# Editing a nanobody against a staphylococcal pathogenicity island protein

The target is a pathogenicity island protein from Staphylococcus.

Target sequence: MNQQKLEILTLISYQLRKSVNDQYESYEHTVTENGKETTYQVNREQHLEEVMKWATQQLKNNFEIGE

Starting nanobody, numbered sequentially along the chain: QVQLVESGGGLVQPGGSLRLSCVASGFNPLLSKFYRAGWFRQAPGKEREGLSRIVSYGGDTTSYSDSVKGRFTISRDNAKNTVYLQMNSLKPEDTAVYYCARTFDVFASKSNMDYWGQGTQVTVSS

The predicted pose of the binder on its target:
């Protein structure tokens, strides 16, 4: 496994563990569109869904995953 | 684990310049390219103020508070595990303890840093 793939897996692992451990009722998320930042609150379910979507996208972008 | 150490503070005259450094150690080197880092300051009796942020996911994105935009520049050198704050045109109101901070959390907002330095004093006085 090359260095770049190890770095991505390490980041994914870090974020998954942090999201499990950070057991809050509300999370602050920020999105940037066209140079504008918008900050909003999400509940834990929404936060975990976004983390899982992000993690899945990183795996698809950086690894050959069977379909 | 991760330790952040600021340096480069001191006494400077109004209109002068300083360059702060924040050296990171003890972190997982596999995360060296994927982090959010920022500079903050706190003057006695005031709330901590966020000054600048650099986000390093696939490229550097920087932002600045209105109070320092145009005068301060954040940058990084990942080979040295260091984040910098170049401070120009310093004013007496810039006098404070300056802190660097870092997180690897992709979803953290500007206020949720996991690792903090101990601070370096900057004093701008005649």
């Amino acid at each position: 496994m090359n260095q770049q793939k190890l770095e991505i897996l390490t980041l994914i692992s870090y974020q998954l563990r942090k999201s499990v451990n950070d057991q809050y009722e509300s999370y602050e998320h920020t999105v940037t569109e066209n140079g504008k930042e918008t900050t909003y609150q999400v509940n834990r379910e929404q936060h975990l869904e976004e983390v899982m979507k992000w993690a899945t996208q990183q795996l698809k972008n950086n690894f050959e995953i069977g379909e | 684990q991760v330790q952040l150490v600021e340096s480069g503070g001191g006494l400077v005259q109004p209109g002068g310049s300083l360059r702060l450094s924040c050296v990171a150690s003890g972190f997982n080197p596999l995360l060296s390219k994927f982090y959010r880092a920022g500079w903050f300051r706190q003057a006695p009796g005031k709330e901590r103020e966020g000054l600048s942020r650099i986000v390093s996911y696939g490229g550097d994105t920087t932002s600045y508070s209105d109070s320092v935009k145009g005068r301060f520049t954040i940058s990084r050198d990942n080979a040295k595990n260091t984040v910098y704050l170049q401070m120009n045109s310093l004013k007496p109101e810039d006098t404070a303890v300056y802190y660097c901070a870092r997180t690897f959390d992709v979803f953290a907002s500007k206020s949720n840093m996991d690792y903090w330095g101990q601070g370096t004093q900057v004093t701008v006085s005649s």

Every structure and effect on binding described here is a computed prediction, not a measurement.

## The CDR3 loop around F107

Step 1 made the edits F107R+D114E+Y115F in the binder's CDR3 loop. F107 had nestled among target residues Q15, H29, H47, E50, V51 and W54, while D114 formed a salt bridge with target K18 and Y115 grazed target Y14. With these edits present, predicted binding appeared diminished, and the starting design remained the parent.

R107 formed a salt bridge with target E50 and stayed against H29, but lost the ring's other contacts. E114 kept the bridge to target K18, while binder D105 lost its hydrogen bond to target Q15. A new charge pair probably could not repay the lost packing, though the edits were not tested separately.

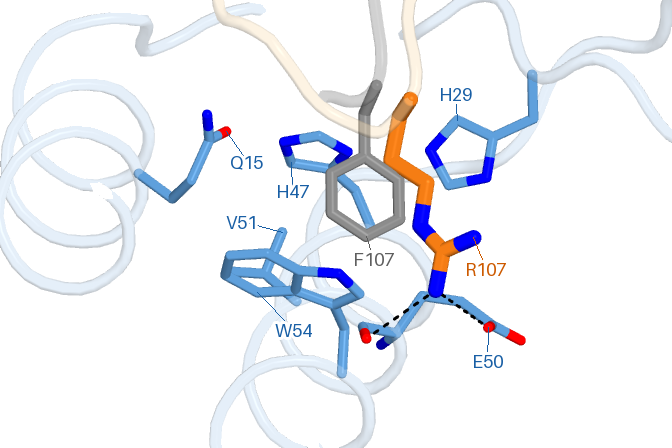
F107R near target Q15, H29, H47, E50, V51 and W54, with the old side chain in gray, the new one in orange and target residues in blue. These views use one predicted model apiece and draw its polar contacts as dashes; the description keeps to bonds found in a majority of the models.

Step 2 tried D105H+F107I+S109R. On either side of F107, binder D105 had a hydrogen bond to target Q15 and a salt bridge to K18, and binder S109 hydrogen-bonded to target E28. The edits left the nanobody binding far less tightly in the prediction, and were dropped. The variant could not be placed reliably on the target, so no contacts explain the result. Losing an aromatic ring along with its polar neighbors may have been too much.

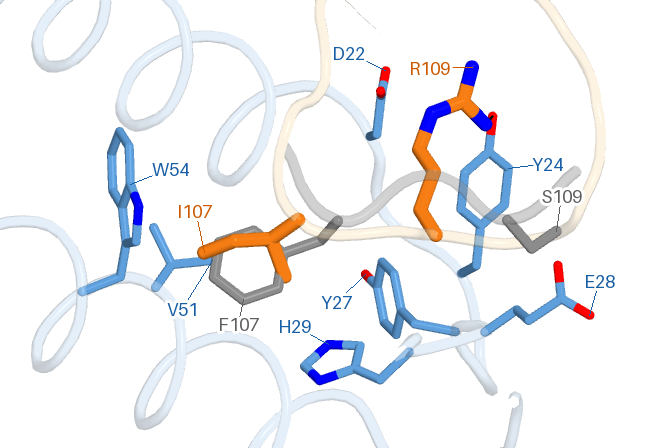
F107I and S109R, with target residues including E28, H29, V51 and W54.

Step 3 was F107Y alone, adding a hydroxyl to the ring that lay against target H47, V51 and W54. The predicted verdict was a setback, so phenylalanine stayed. Y107 still touched target H29, E50 and V51 but lost Q15, H47 and W54, and binder V106 came away from target L11. A buried hydroxyl needs room and a hydrogen-bonding partner, which this site may not have offered.

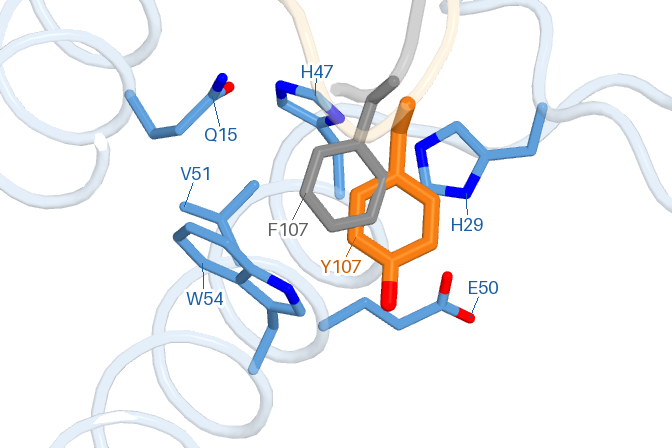
F107Y among target Q15, H29, H47, E50, V51 and W54.

Step 4 reached into CDR1 as well, with L30K+L31N+F107W. Binder L30 had rested on target L6 and T10, L31 on target T10, L11 and Y14, and F107 in its site beside target W54. Through these edits, computed affinity fell sharply, and the parent was kept. No dependable binding geometry emerged. Polar side chains would cover the target's helix poorly, and tryptophan may have been too bulky, but the causes cannot be separated.

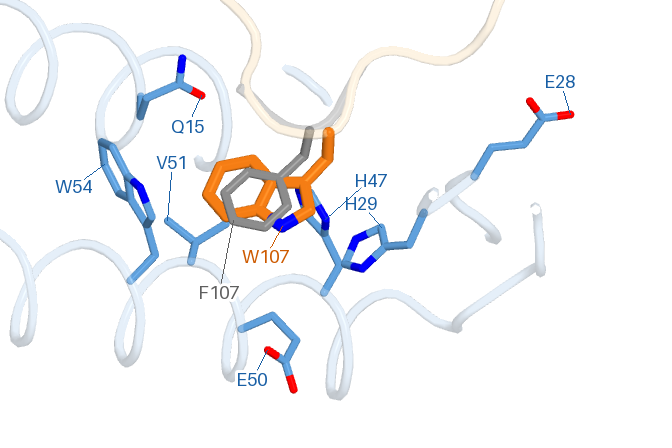
F107W with target Q15, E28, H29, H47, E50, V51 and W54.

## CDR3 beside target Y14, K18 and E28

Step 5 introduced F104H, where the binder's phenylalanine had leaned on target Y14. This variant was predicted to bind better, and it became the parent. H104 lay against the same tyrosine, so the contacts do not explain the gain. One possibility is that a smaller, more polar ring preserved the packing while being more comfortable near water.

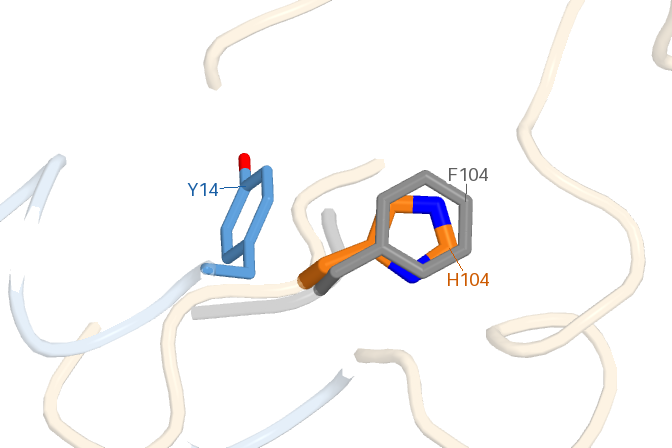
F104H beside target Y14.

Step 6 made the edit S111N at a binder serine that hydrogen-bonded to target E28 in the new parent. In its presence, modelled binding appeared unaffected, and the edit was not adopted. N111 only brushed the glutamate, which suggests that the serine's hydrogen bond had been worth little, as is common where water competes for the same groups.

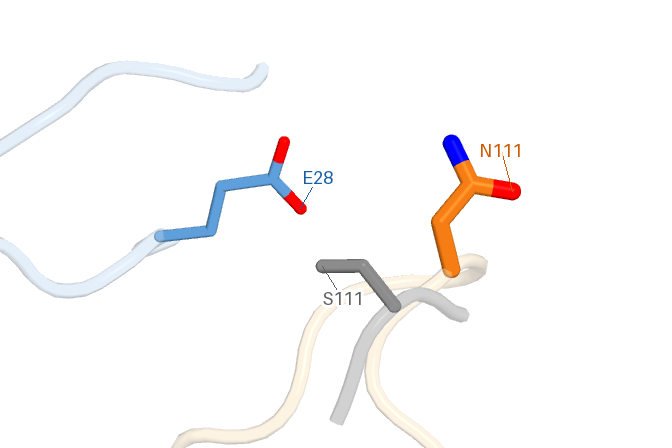
S111N beside target E28.

Step 7 combined D105F+S111N. Binder D105 had engaged target Q15 and K18, though it also sat near the like charge of target D22, and S111 had its bond to target E28. The pair probably left the binder holding less tightly, according to the prediction, and was set aside.

F105 lay against target Q15, K18 and H47, and N111 had no lasting contact. The binder's H104 gained a backbone hydrogen bond to target Q15, but V106 lost target L11 and F107 lost target Q15 and H47. The new ring may have competed with its own neighbors for the same surface.

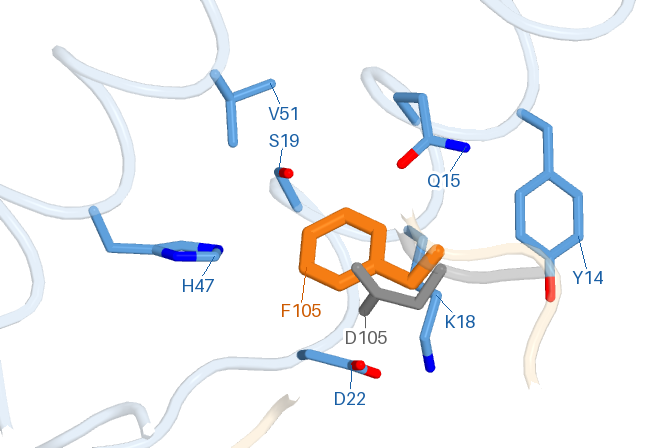
D105F with target residues including Q15, K18, D22 and H47.

Step 8 isolated D105F, again replacing the aspartate that bonded to target Q15 and K18. In sum, it was a predicted setback, and the parent stood. The ring made the same contacts as in step 7, with the same shifts at binder H104, V106 and F107, so S111N was not needed for that loss. In this parent, the added packing apparently did not cover the cost of the aspartate's lost bonds and the disturbed neighbors.

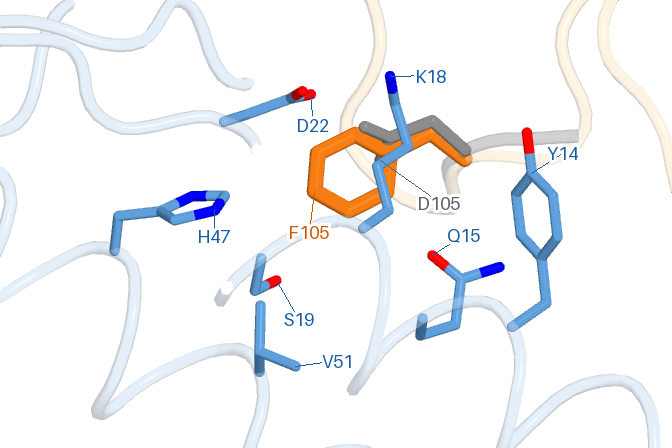
D105F near target Y14, Q15, K18, S19, D22, H47 and V51.

## The target's first helix and the CDR2 contact

Step 9 tried L31D+D105P+Y115L. Binder L31 had covered target T10, L11 and Y14, D105 had paired with target Q15 and K18, and Y115 had just reached target Y14. With the binder modified this way, its expected affinity fell steeply, and the edits were discarded. Its position on the target was too uncertain to read contacts from. A charge against a largely nonpolar patch and a proline constraining CDR3 are both plausible causes.

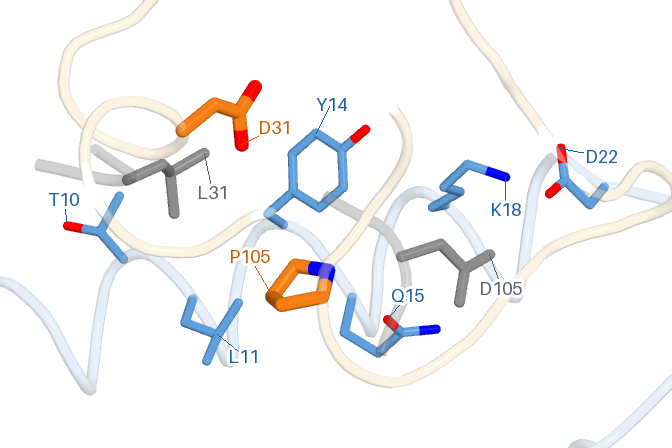
D105P and L31D laid onto the parent's pose, with target T10, L11, Y14, Q15, K18 and D22.

Step 10 made the edits K33N+R53S. K33 in CDR1 had formed a salt bridge with target E7, and R53 in CDR2 another with target E37. The variant probably bound worse, going by the prediction, and was not kept. N33 hardly reached target E7, while S53 hydrogen-bonded to target E37 and binder R36 took over the bridge there. Long, positive side chains seem to suit these glutamates better than short, neutral ones, although either edit could have caused most of the loss.

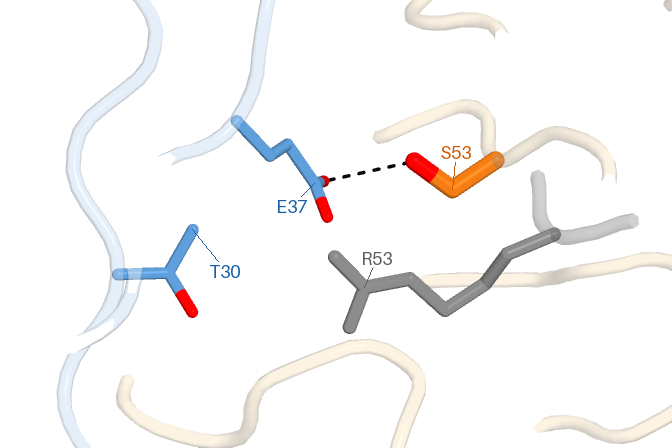
R53S near target T30 and E37.

Step 11 was N28S+V106I. Binder N28 had skimmed target T10, while V106 sat against target L11 and W54 and made a backbone hydrogen bond to Q15. With both edits in place, predicted binding appeared diminished, so neither carried forward. S28 stayed marginal. I106 kept the backbone bond and the contact with target W54, but leaned on Q15 in place of L11. The extra carbon may have fitted poorly, though a contribution from N28S cannot be excluded.

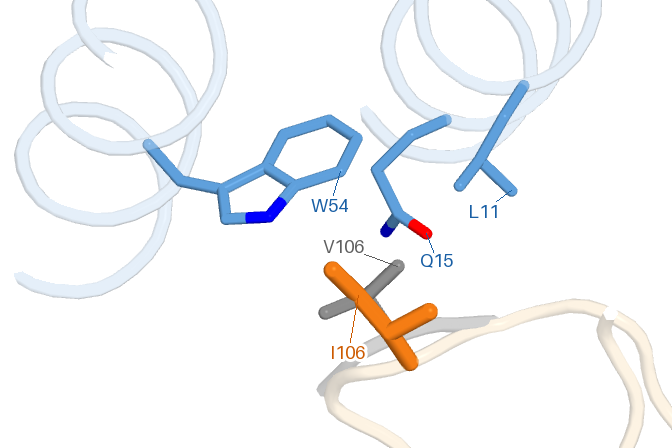
V106I among target L11, Q15 and W54.

Step 12 paired L31F+Y115F, changing the binder leucine that lay on target T10, L11 and Y14 and the tyrosine at the fringe of target Y14. The edits probably loosened the modelled binding, and the parent stayed. F31 touched the same residues as the leucine, F115 made no consistent contact, and binder K33 lost its salt bridge to target E7. Perhaps the larger ring nudged CDR1 along the helix.

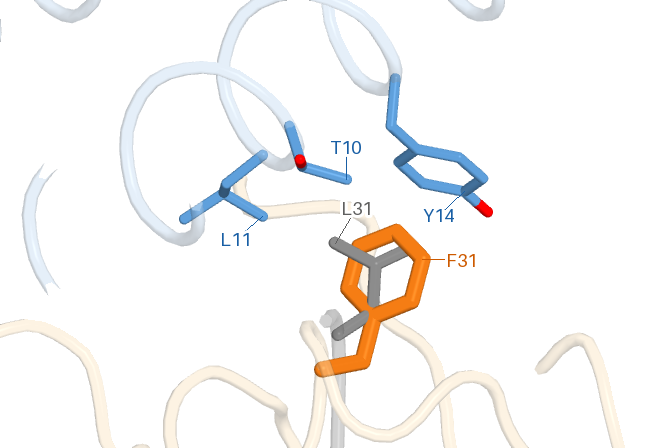
L31F against target T10, L11 and Y14.

## CDR3 and the target strand

Step 13 introduced K110L at a CDR3 lysine that had no regular partner on the target. The predicted result was a neutral change, and the parent was retained. L110 found no partner either, which probably explains why removing the charge mattered little here. Binder V106 lost its contact with target L11, suggesting that this loss need not be costly on its own.

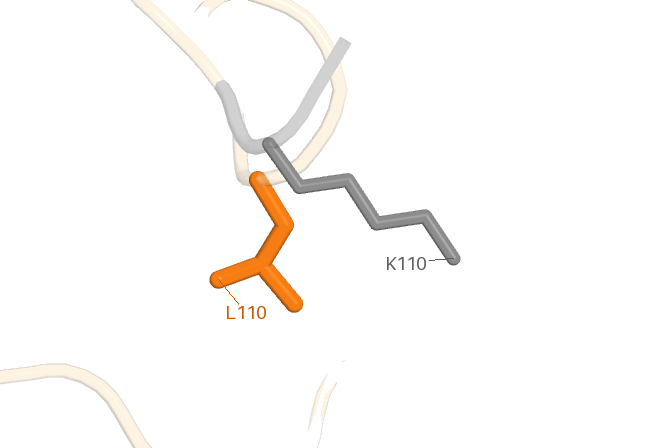
K110L, with no target residue close enough to be drawn.

Step 14 brought together D105F+K110L+S111N. In the parent, D105 bonded to target Q15 and K18, K110 had no stable contact, and S111 hydrogen-bonded to target E28. Through this combination, predicted affinity rose, and all three edits joined F104H in the new parent.

F105 now lay against target K18, H29 and H47. Binder F107 again gave up target Q15 and H47, but this time it reached V31 and formed a backbone-to-backbone hydrogen bond with T30, both on a target strand. As before, binder H104 gained its backbone bond to target Q15, V106 lost target L11, and N111 only grazed target E28.

Singly, these edits had been unfavorable or neutral. Together they may have let the loop settle against the strand, making up for the aspartate's lost bonds. Only K110L separated this variant from step 7, so its effect apparently depended on the edits around it.

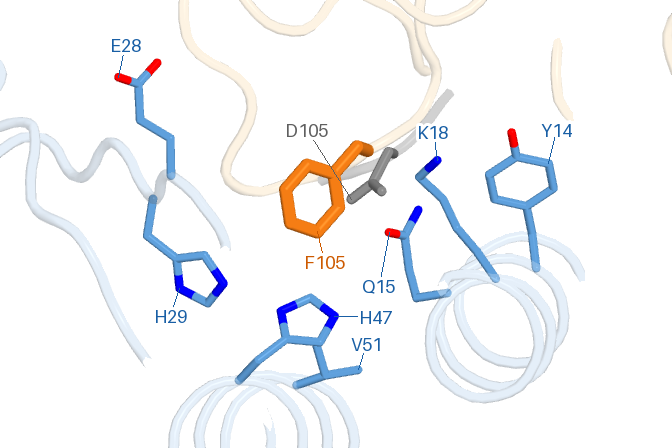
D105F with target Y14, Q15, K18, E28, H29, H47 and V51.

## Across CDR1 and CDR3

Step 15 tried L30I+F34A in CDR1. Binder L30 had rested on target L6, E7 and T10, and F34 on target E7 and L11. The variant was predicted to bind much worse and was dropped. It had no trustworthy placement on the target. Cutting phenylalanine down to alanine probably left a gap over the helix, though isoleucine's different branching may also have mattered.

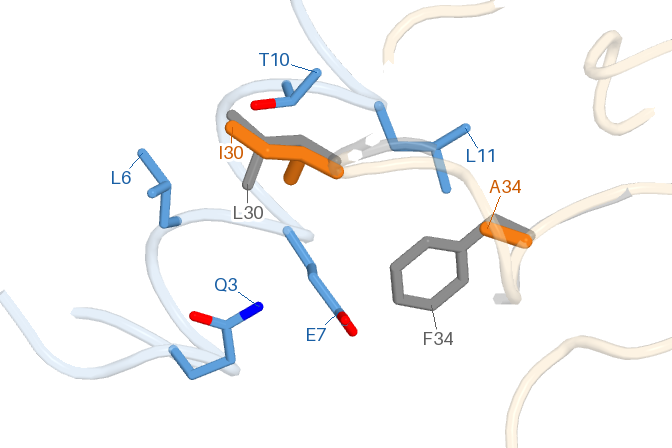
L30I and F34A with target Q3, L6, E7, T10 and L11.

Step 16 made the CDR3 edits F105N+S109Y+D114Q. F105 had touched target K18, H29 and H47, S109 had hydrogen-bonded to target E28, and D114 had bridged to target K18. In their presence, computed binding appeared greatly diminished, and the parent was kept.

N105 hydrogen-bonded to target Q15 and Q114 to target Y14, but the salt bridge was gone, and Y109 only skimmed target E28 and T30. Binder F107 returned to target Q15 and H47, losing T30 and V31. Together, the edits seem to have undone the loop's arrangement against the strand while leaving target K18 without an acidic partner.

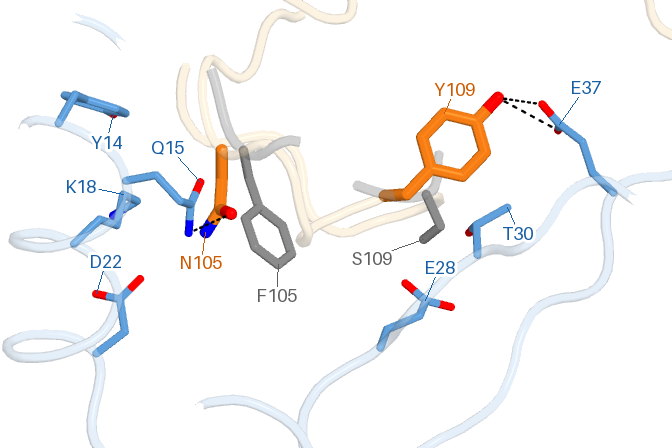
F105N and S109Y with target residues including Q15, K18, E28 and T30.

Step 17 was S32R+R36Q, at two CDR1 positions without sustained target contact. The pair probably left the nanobody binding more tightly, as predicted, and both edits were kept. Neither new side chain held on to the target, so direct contacts do not explain the gain. Elsewhere, binder S109 settled against target T30 and N111 against target E28, while K33 stopped packing against target E7 but kept its salt bridge. An indirect effect on loop shape or charge placement is possible, and neither edit can be credited alone.

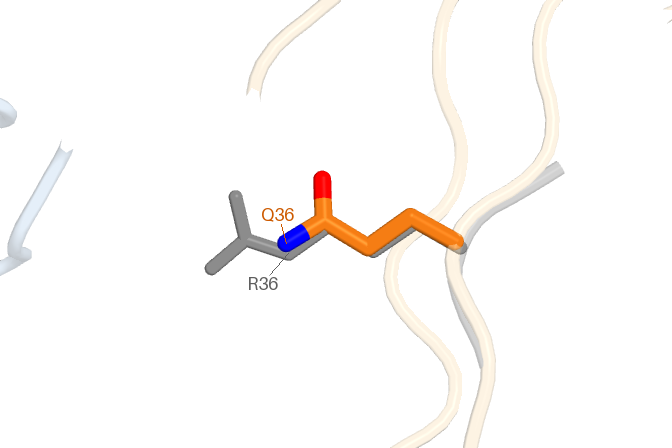
R36Q, with no target residue near enough to be drawn.

## The whole interface

The best design came from step 17 and carried S32R+R36Q+F104H+D105F+K110L+S111N. It was predicted to bind far better than the starting nanobody, with a confidently modelled interface.

Final sequence: QVQLVESGGGLVQPGGSLRLSCVASGFNPLLRKFYQAGWFRQAPGKEREGLSRIVSYGGDTTSYSDSVKGRFTISRDNAKNTVYLQMNSLKPEDTAVYYCARTHFVFASLNNMDYWGQGTQVTVSS

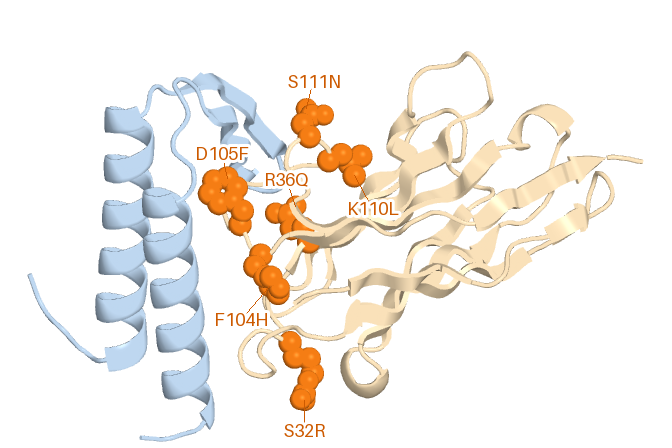
The whole final complex, with the target in pale blue, the binder in pale orange and the side chains that differ from the start as orange spheres.

The predictions favor a binder that covers the target's first helix with fitted nonpolar side chains: L30, L31 and F34 over the stretch from target L6 to Y14, and V106 against target L11 and W54. Phenylalanine is preferred at binder position 107, where it meets target H29, V31, E50, V51 and W54, and histidine at 104 beside target Y14.

Around that core, they favor complementary charges, with binder K33, R53 and D114 facing target E7, E37 and K18, respectively. Small polar residues suit the strand, where binder S109, N111 and N112 hydrogen-bonded to target E28 in the final design. Phenylalanine at binder position 105 outdid aspartate only in company with L110 and N111.

The predictions argue against replacing F107, even with tyrosine. They also disfavor combinations that resize the nonpolar contact residues, make them polar, or neutralize the salt bridges at binder positions 33, 53 and 114. Positions with no direct contact, such as the binder's 32, 36 and 110, appear to offer more room for change and are best judged in combination.